# Fitting an antibody to a charged and aromatic face of a KTSC domain protein

This site on a KTSC domain-containing protein from Bacillota posed a problem of mixed chemistry. Arginines and lysines lay among acidic and aromatic side chains, and an antibody Fv had to accommodate them all in one footprint.

Target sequence: MGGTAMKKSIDGKVINMDFVEGKTLSTVGYDDESKVLAIEFTRGPVHVYNEVPKNVFDELLKAPSPDVYFDEKIRYVYKNRRVW

Starting Fv: VH: QVQLQQSGAELVKPGASVKLSCKASGYDITELNLQWVKQRPGQGLEWIGEIDPDIGILNYNQKFKGKATLTVDTSSSTAYMQLSSLTSEDSAVYYCANYENGNLYWGQGTTLTVSS VL: DVVMTQTPLSLPVSLGDQASISCRSSQSLDPEIQKKLIHWYLQKPGQSPKLLIYKLSNRASGVPDRFSGSGSGTDFTLKISRVEAEDLGVYFCSQIYKSKITFGGGTKLEIK

Co-folded model of the target and the binder:
Amino acid sequence: MGGTAMKKSIDGKVINMDFVEGKTLSTVGYDDESKVLAIEFTRGPVHVYNEVPKNVFDELLKAPSPDVYFDEKIRYVYKNRRVW
Amino acid sequence: QVQLQQSGAELVKPGASVKLSCKASGYDITELNLQWVKQRPGQGLEWIGEIDPDIGILNYNQKFKGKATLTVDTSSSTAYMQLSSLTSEDSAVYYCANYENGNLYWGQGTTLTVSS
Amino acid sequence: DVVMTQTPLSLPVSLGDQASISCRSSQSLDPEIQKKLIHWYLQKPGQSPKLLIYKLSNRASGVPDRFSGSGSGTDFTLKISRVEAEDLGVYFCSQIYKSKITFGGGTKLEIK
Repeated sequence: MGGTAMKKSIDGKVINMDFVEGKTLSTVGYDDESKVLAIEFTRGPVHVYNEVPKNVFDELLKAPSPDVYFDEKIRYVYKNRRVW
Repeated sequence: QVQLQQSGAELVKPGASVKLSCKASGYDITELNLQWVKQRPGQGLEWIGEIDPDIGILNYNQKFKGKATLTVDTSSSTAYMQLSSLTSEDSAVYYCANYENGNLYWGQGTTLTVSS
Repeated sequence: DVVMTQTPLSLPVSLGDQASISCRSSQSLDPEIQKKLIHWYLQKPGQSPKLLIYKLSNRASGVPDRFSGSGSGTDFTLKISRVEAEDLGVYFCSQIYKSKITFGGGTKLEIK
């Protein structure tokens, strides 16, 4: 599961998605211009999280457990929607 | 907007089990983040647990582990909560609700009475 | 686990008065995260609870500006600047953390 996963088109923007080592999270991507965090879950859905600061994305990538970071700092903090 | 229709009132004996239902319309139930809440008079609101079939999350309040079991049947667009080993402490109104960005879109509630 | 301690239990007021309801979280979290997890609900008689204030201070759609939420650290407050008859009911604070919702015990707002 290492390395860069692929690009995804979300709302007309292409976002680079990187693999993370999560049981729930599979890939994550960030668009600095729109402040959108994209998460592909291991079950398949993709959600976008709005108004996410860049440092939250950077911390998610560095987190010892991406799943724990997501649950504590992202899941109920930022407005989101399923896009895929 | 999602509409949640809960099953009707239940009268059950101590020691039995009951399965309460919550039927979704207006949305695919697999896209919902469903919460279950207990309300006893004078006790306020008590969170039981959540089931989010979209992203694959199932969580329980520790107090309700072993008491409540949450499931979803996608073919019938219905969520269920089974309550086991019922006692008088389980008599309450039970709500299902869809969570969306701070908002809970509640069903109408199901009254459960546990009595001999 | 988080405990939300809500006071007072009952709040009798006259129409037009200011009302203030307090809620305290037993869990100290990162302040920027914790404030985004605090919500307030109003349950009118015979109804399900409805969202009033989300993420500490944001009014839900259709909520008049006489309602305001504030707080810092572990202490949070809901204020009603001029109580009207339609404001009667039970108010609940809540916190969501680690996918767990914890409600305060409730405050019954009633007119004297």

Every structure here was computed, and every verdict on binding was drawn from those models rather than measured. H: and L: mark the antibody's heavy and light chains, and unprefixed residues belong to the target. Numbering is sequential along each chain, not by an antibody scheme. Each design was made from the best one so far, called the parent.

## 1. H:N33->D and H:D52->Y

In the starting model, H:N33 in CDR-H1 hydrogen-bonded to Y76, and H:D52 in CDR-H2 formed a salt bridge with R75. The variant with both substitutions seemed, in the prediction, to bind more strongly, and it became the parent.

H:D33 now paired with R75, while H:Y52 only grazed H47, R75 and N80. Nearby, H:E31 settled against R82 and H:Y99 bonded to the Y76 backbone. Position H:33 may have been the better place from which to offer R75 a carboxylate, but neither substitution was tested alone.

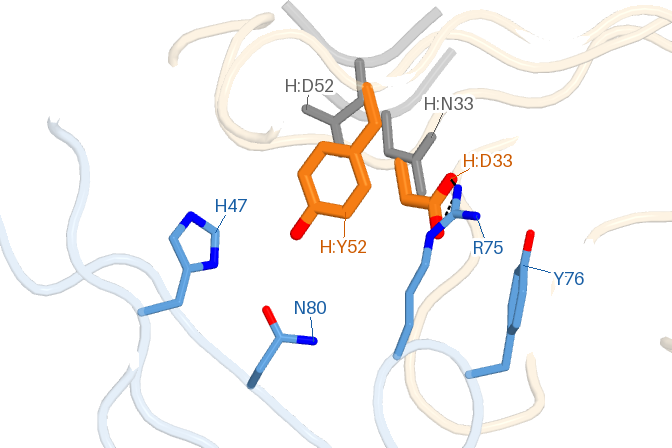
H:N33->D and H:D52->Y near H47, R75, Y76 and N80, with old side chains gray, new ones orange and target residues blue. These views use one predicted model apiece and draw its polar contacts as dashes; some don't hold up in repeat predictions, and the text doesn't count them.

## 2. H:P53->E

H:P53 in CDR-H2 held the target's loop residue R43 through a backbone hydrogen bond. Replacing it with glutamate was a likely improvement in predicted binding, and was carried forward.

H:E53 kept the backbone bond and added a salt bridge to the same arginine. That charge pair, which proline could not supply, probably outweighed the contacts lost nearby, including the bond from H:D54 to H47.

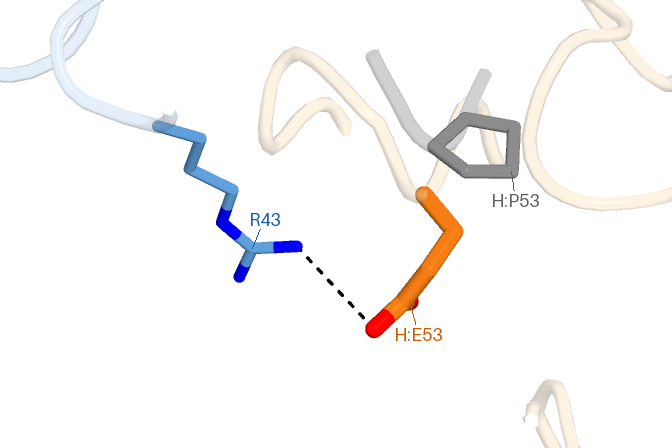
H:P53->E beside the target's R43.

## 3. H:L34->I and L:K98->S

H:L34 in CDR-H1 had no consistent contact with the target, whereas L:K98 in CDR-L3 lay against E72. Assessed against the target, this variant showed a gain in computed affinity, and both substitutions were kept.

H:I34 likewise made no steady contact, and L:S98 only brushed D71, E72 and Y76. However, L:Y97 now rested on E72, the L:S99 backbone bonded to D71, and H:E31 formed a salt bridge with R82. The smaller serine may have let CDR-L3 seat better on the helix, though an indirect contribution from H:I34 remained possible.

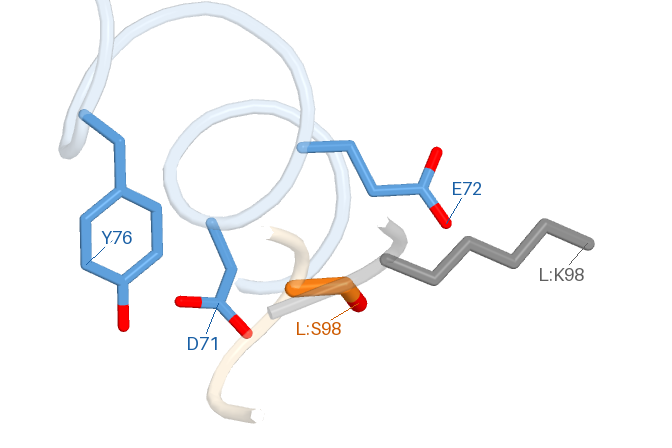
L:K98->S with D71, E72 and Y76.

## 4. L:L37->R and L:S98->R

L:L37 in CDR-L1 packed against Y76, and L:S98 sat lightly beside D71, E72 and Y76. Given arginine at both positions, the variant was expected to fall far short of the parent in binding.

L:R37 bonded to the E72 backbone and L:R98 paired with its side chain. In exchange, the leucine's contact with Y76 disappeared, as did L:Y97 packing and the backbone bonds from L:S99 to D71 and Y76. The new polar contacts apparently could not repay the loss of close fit.

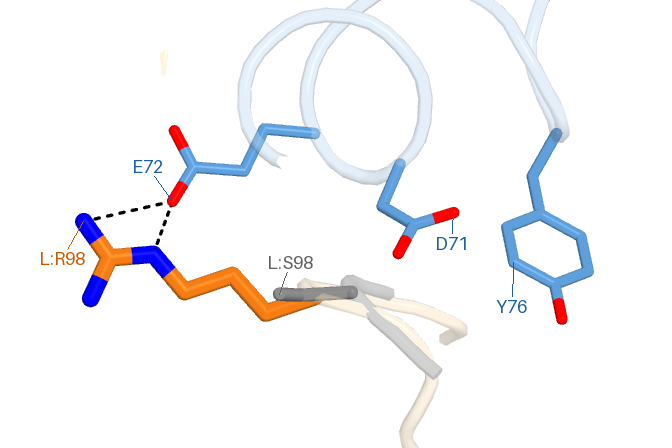
L:S98->R with D71, E72 and Y76.

## 5. H:D33->S and H:Y52->H

H:D33 formed a salt bridge with R75, while H:Y52 made only glancing contact with H47 and R75. With serine and histidine in their places, predicted binding moved downward.

H:S33 scarcely reached R75, and the histidine stayed as peripheral as the tyrosine had been. Loss of the salt bridge was the simplest explanation, and a recovered bond from H:E50 to Y76 evidently did not make up the difference.

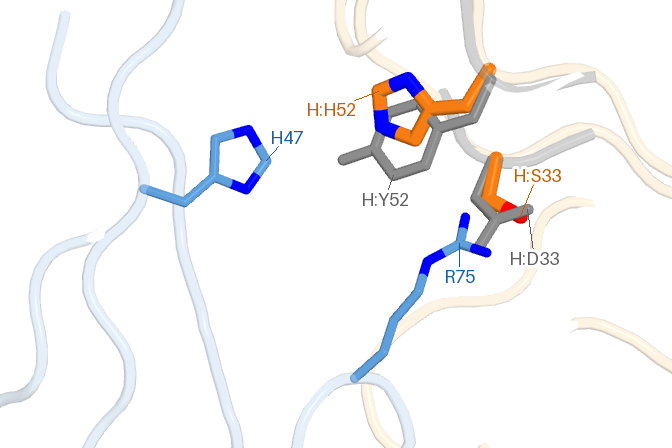
H:D33->S and H:Y52->H near H47 and R75.

## 6. H:I55->Y and H:Y99->L

H:I55 in CDR-H2 lay against F41 and H47, and H:Y99 in CDR-H3 against Y76. These substitutions, applied to the parent, yielded a binder predicted to be looser.

H:Y55 spread across T24, F41, F70 and R75, and H:L99 still touched Y76. Contacts around R82 rearranged, H:I57 left R75, and H:N101 lost its bond to the N80 backbone. The larger ring may have displaced its neighbours, or leucine may have been a poorer partner for Y76 than an aromatic side chain.

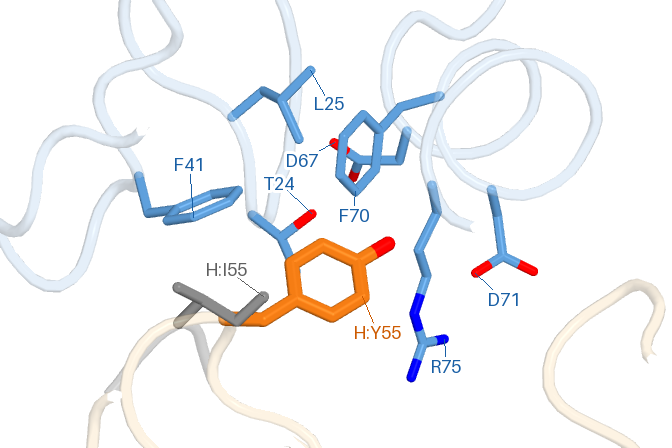
H:I55->Y among T24, F41, F70, R75 and neighbouring target residues.

## 7. H:G56->N and H:N101->L

H:G56 in CDR-H2 hardly touched R43. H:N101 in CDR-H3 rested on K79 and hydrogen-bonded to both the backbone and side chain of N80. In the model, the double variant seemed to bind far less strongly than the parent.

H:N56 gained a bond to R43, while H:L101 lay against V77, Y78 and K79 without either bond to N80. Leucine cannot replace an amide's pairing with a strand, which was the likelier cause, although removing the glycine could also have strained its loop.

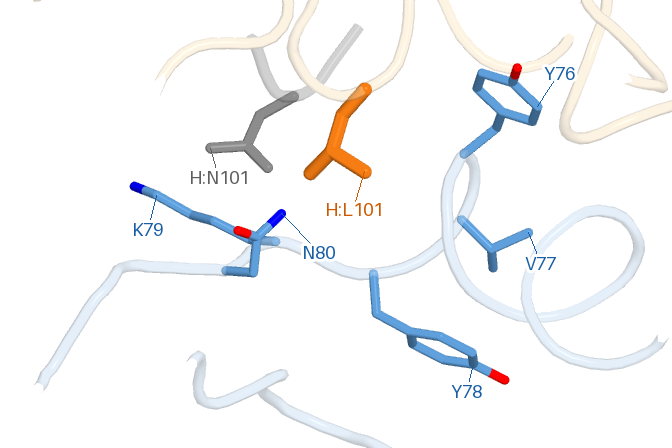
H:N101->L alongside target residues Y76 through N80.

## 8. H:I57->R and L:K36->S

H:I57 in CDR-H2 leaned on R75, and L:K36 in CDR-L1 on V77. The pair of substitutions was a likely improvement in modelled affinity, and this design became the parent.

H:R57 packed against T24, hydrogen-bonded to it and formed a salt bridge with D71. L:S36 kept the V77 contact, H:I55 gained F70 and R75, and L:I33 met K73, although L:S99 lost its bonds to D71. The arginine's reach plausibly compensated for placing a positive charge near R75, but the serine may have shared the credit.

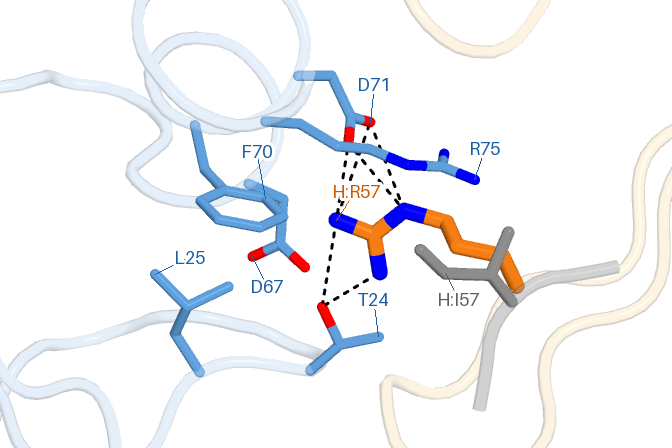
H:I57->R among T24, D71, R75 and neighbouring target residues.

## 9. H:D33->E and H:E53->Q

Both original acids formed salt bridges, H:D33 with R75 and H:E53 with R43. Set against the target, the variant showed essentially no change in computed affinity, so the parent stayed.

H:E33 preserved its bridge despite the extra length. H:Q53 kept the backbone bond to R43 and replaced the charge pair with packing and a neutral hydrogen bond. This suggested that R43 needed a polar partner more than a strictly acidic one.

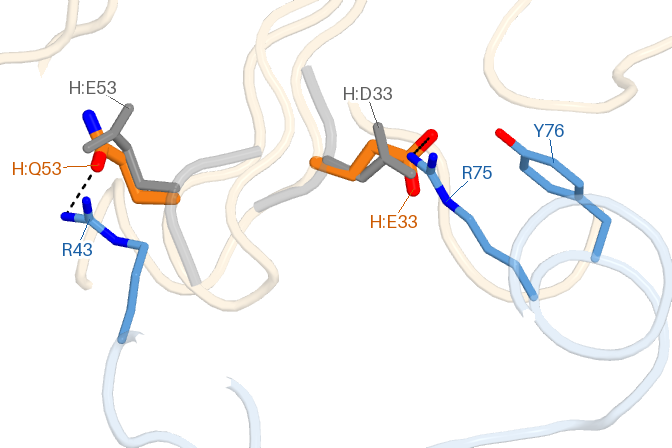
H:D33->E and H:E53->Q with R43, R75 and Y76.

## 10. H:E31->D

H:E31 in CDR-H1 lay along R82 and formed a salt bridge with it. Given the shorter acid, the variant was expected to roughly equal the parent in binding, and it was not retained.

H:D31 kept both interactions, and H:D28 and H:T30 also engaged R82. Meanwhile H:N101 lost its bonds to N80, so gains and losses may have cancelled.

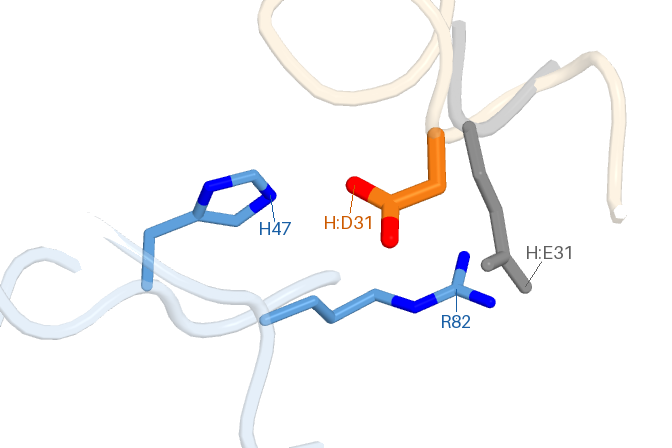
H:E31->D near H47 and R82.

## 11. L:Y97->H

L:Y97 in CDR-L3 rested on E72. With histidine there, predicted binding moved in neither direction, and the parent was unchanged.

The imidazole maintained that packing and added a hydrogen bond to the E72 backbone, while the bonds from H:N101 to N80 again dropped out. Either ring seemed adequate for covering this part of the helix.

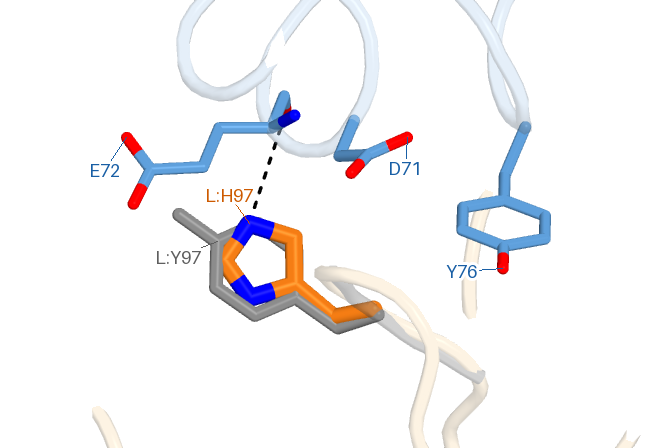
L:Y97->H with D71, E72 and Y76.

## 12. H:R57->I and L:Y97->R

H:R57 engaged T24 and D71, and L:Y97 covered E72. Restoring isoleucine at the first position and placing arginine at the second yielded a looser binder in the prediction.

H:I57 returned to R75, and H:I55 lost its packing against F70 and R75. L:R97 made no salt bridge with E72 and merely skimmed Y76. L:S99 regained its bonds to D71 but lost the one to Y76. Both substitutions gave up contacts, so either could have contributed.

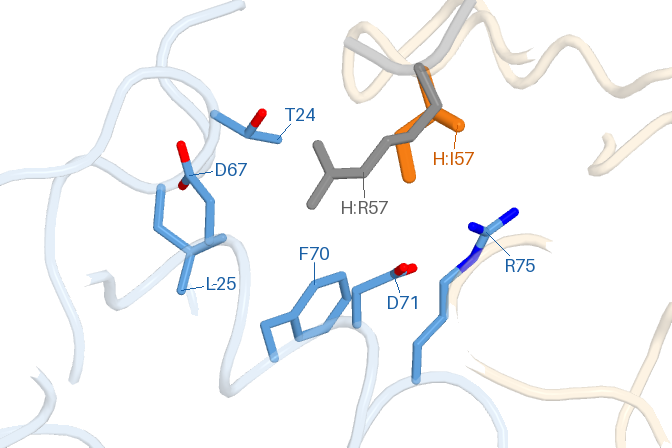
H:R57->I among T24, F70, D71, R75 and neighbouring target residues.

## 13. H:E31->S and H:Y99->K

H:E31 paired with R82, while H:Y99 packed against Y76. The variant carrying serine and lysine seemed, by computation, to bind less strongly than the parent.

H:S31 barely reached R82. H:K99 still lay on Y76 but brought its positive charge close to R75. Removing an acid and adding a base probably both worsened the match to these arginines.

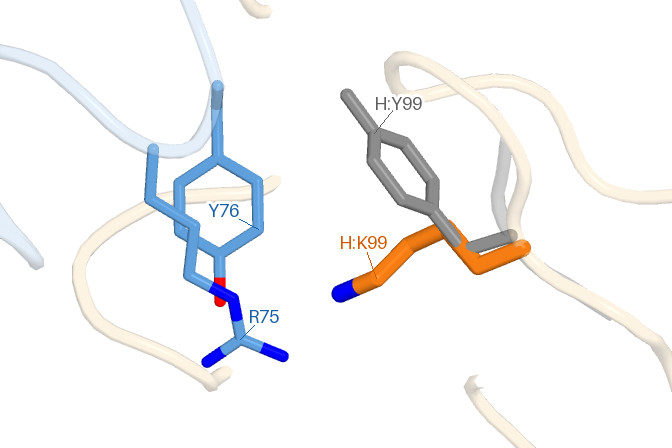
H:Y99->K beside R75 and Y76.

## 14. H:D54->Y and H:I55->W

In CDR-H2, H:D54 touched P45 and formed a salt bridge with R82, while H:I55 nestled against F41, F70 and R75. Introducing two large aromatics was a likely setback for predicted affinity.

H:Y54 kept the packing but offered R82 a hydrogen bond in place of the salt bridge. H:W55 retained the isoleucine's partners and added a bond to H47, and H:R57 reached D67. The added contacts did not explain the decline; the lost charge pair or crowding within the loop might have.

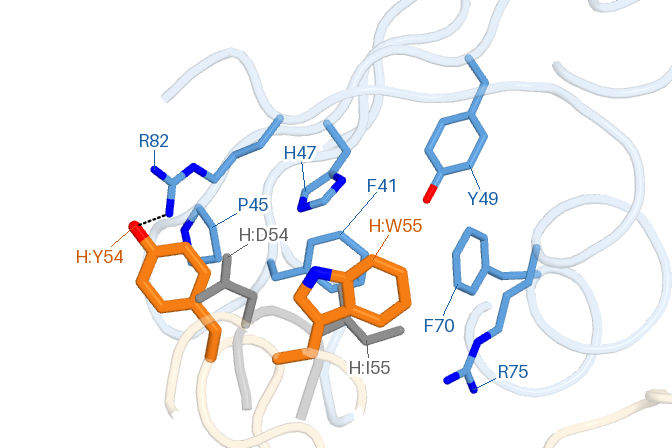
H:D54->Y and H:I55->W with target residues including F41, P45, H47, F70, R75 and R82.

## 15. H:R57->I and L:S98->N

H:R57 spanned T24 and D71, and in this parent L:S98 shared a backbone-to-backbone hydrogen bond with D71. Evaluated against the target, the variant showed a loss in computed affinity.

H:I57 again touched only R75, H:I55 again slipped from F70 and R75, and L:N98 lay on E72 without the bond to D71. Two declines sharing the same reversion pointed toward a useful role for H:R57, though each included a second substitution.

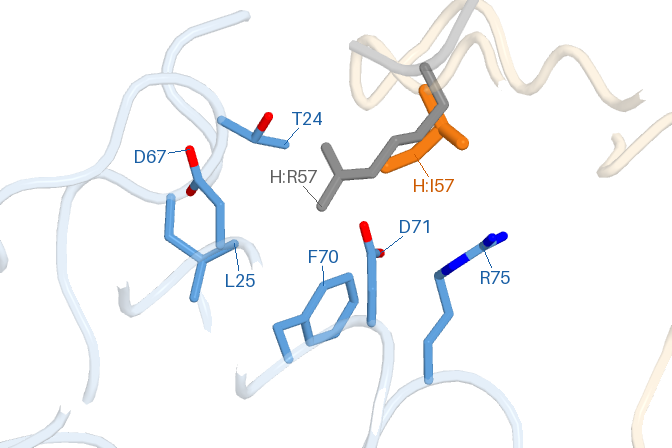
H:R57->I with T24, L25, D67, F70, D71 and R75.

## 16. H:E50->K and L:S99->R

H:E50 in CDR-H2 formed a salt bridge with R75. L:S99 in CDR-L3 hydrogen-bonded to the same arginine and, through its backbone, to Y76. Given two basic replacements, the variant was expected to bind far more weakly than the parent.

H:K50 bonded to Y76 but placed a like charge beside R75, and L:R99 lay against D71 with neither of the serine's bonds. R75 had thus lost partners from both chains and acquired a repulsive neighbour, a plausible reason for so large a drop.

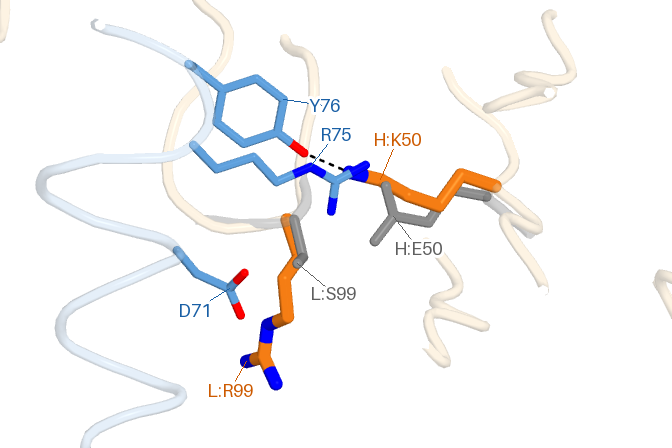
H:E50->K and L:S99->R around D71, R75 and Y76.

## 17. H:G56->Q

H:G56 made only marginal contact with T24 and R43. With glutamine there, predicted binding shifted neither up nor down, and the parent stood.

H:Q56 packed against both residues and hydrogen-bonded to T42, with no evident benefit. The position's tolerance of a side chain did strengthen the suspicion that H:N101->L had driven the loss in design 7.

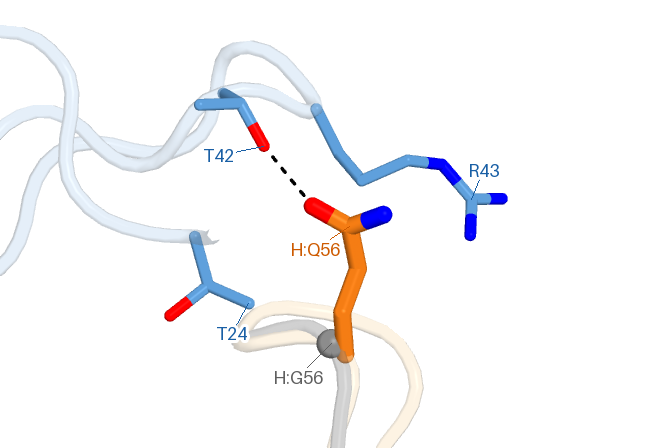
H:G56->Q near T24, T42 and R43.

## What the predictions favored

Design 8 was the best overall, with a confidently modelled interface and far better predicted binding than the start. It carried H:N33->D, H:L34->I, H:D52->Y, H:P53->E, H:I57->R, L:K36->S and L:K98->S.

Final Fv: VH: QVQLQQSGAELVKPGASVKLSCKASGYDITELDIQWVKQRPGQGLEWIGEIYEDIGRLNYNQKFKGKATLTVDTSSSTAYMQLSSLTSEDSAVYYCANYENGNLYWGQGTTLTVSS VL: DVVMTQTPLSLPVSLGDQASISCRSSQSLDPEIQKSLIHWYLQKPGQSPKLLIYKLSNRASGVPDRFSGSGSGTDFTLKISRVEAEDLGVYFCSQIYSSKITFGGGTKLEIK

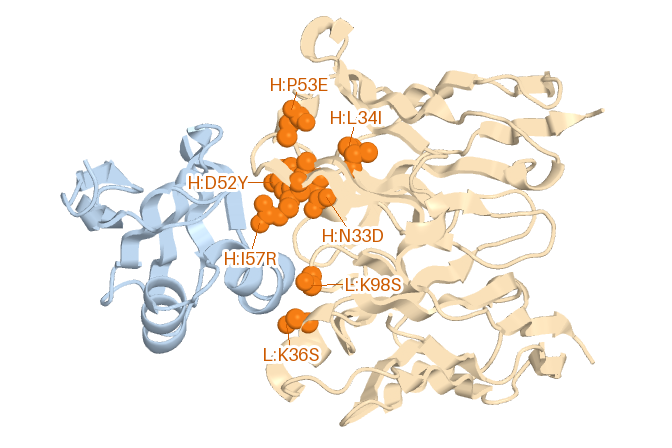
The final complex, with the target pale blue, the binder pale orange and side chains that differ from the start as orange spheres.

The predictions favored acids facing the target's arginines: H:D33 and H:E50 at R75, supported by L:S99, and H:E31 and H:D54 at R82. Either acid appeared acceptable at H:31 and H:33, and R43 accepted glutamate or glutamine at H:53. Added positive charge was favored at H:57, where arginine could reach D71 and T24.

Among these charges, the models preferred uncharged packing, with H:Y99, L:L37 and L:I96 around Y76, isoleucine at H:55 against F41 and F70, and a ring at L:97 over E72. They also favored a small serine at L:98 beside the helix and an amide at H:101 for N80.

The changes to avoid, mostly inferred from paired substitutions, were basic residues at H:50, H:99, L:37 or L:99, removal of the acids facing R75 and R82, large aromatics at H:54 and H:55, and leucine at H:101. Extra contacts alone did not reliably raise predicted affinity, particularly when existing salt bridges or backbone hydrogen bonds were lost along the way.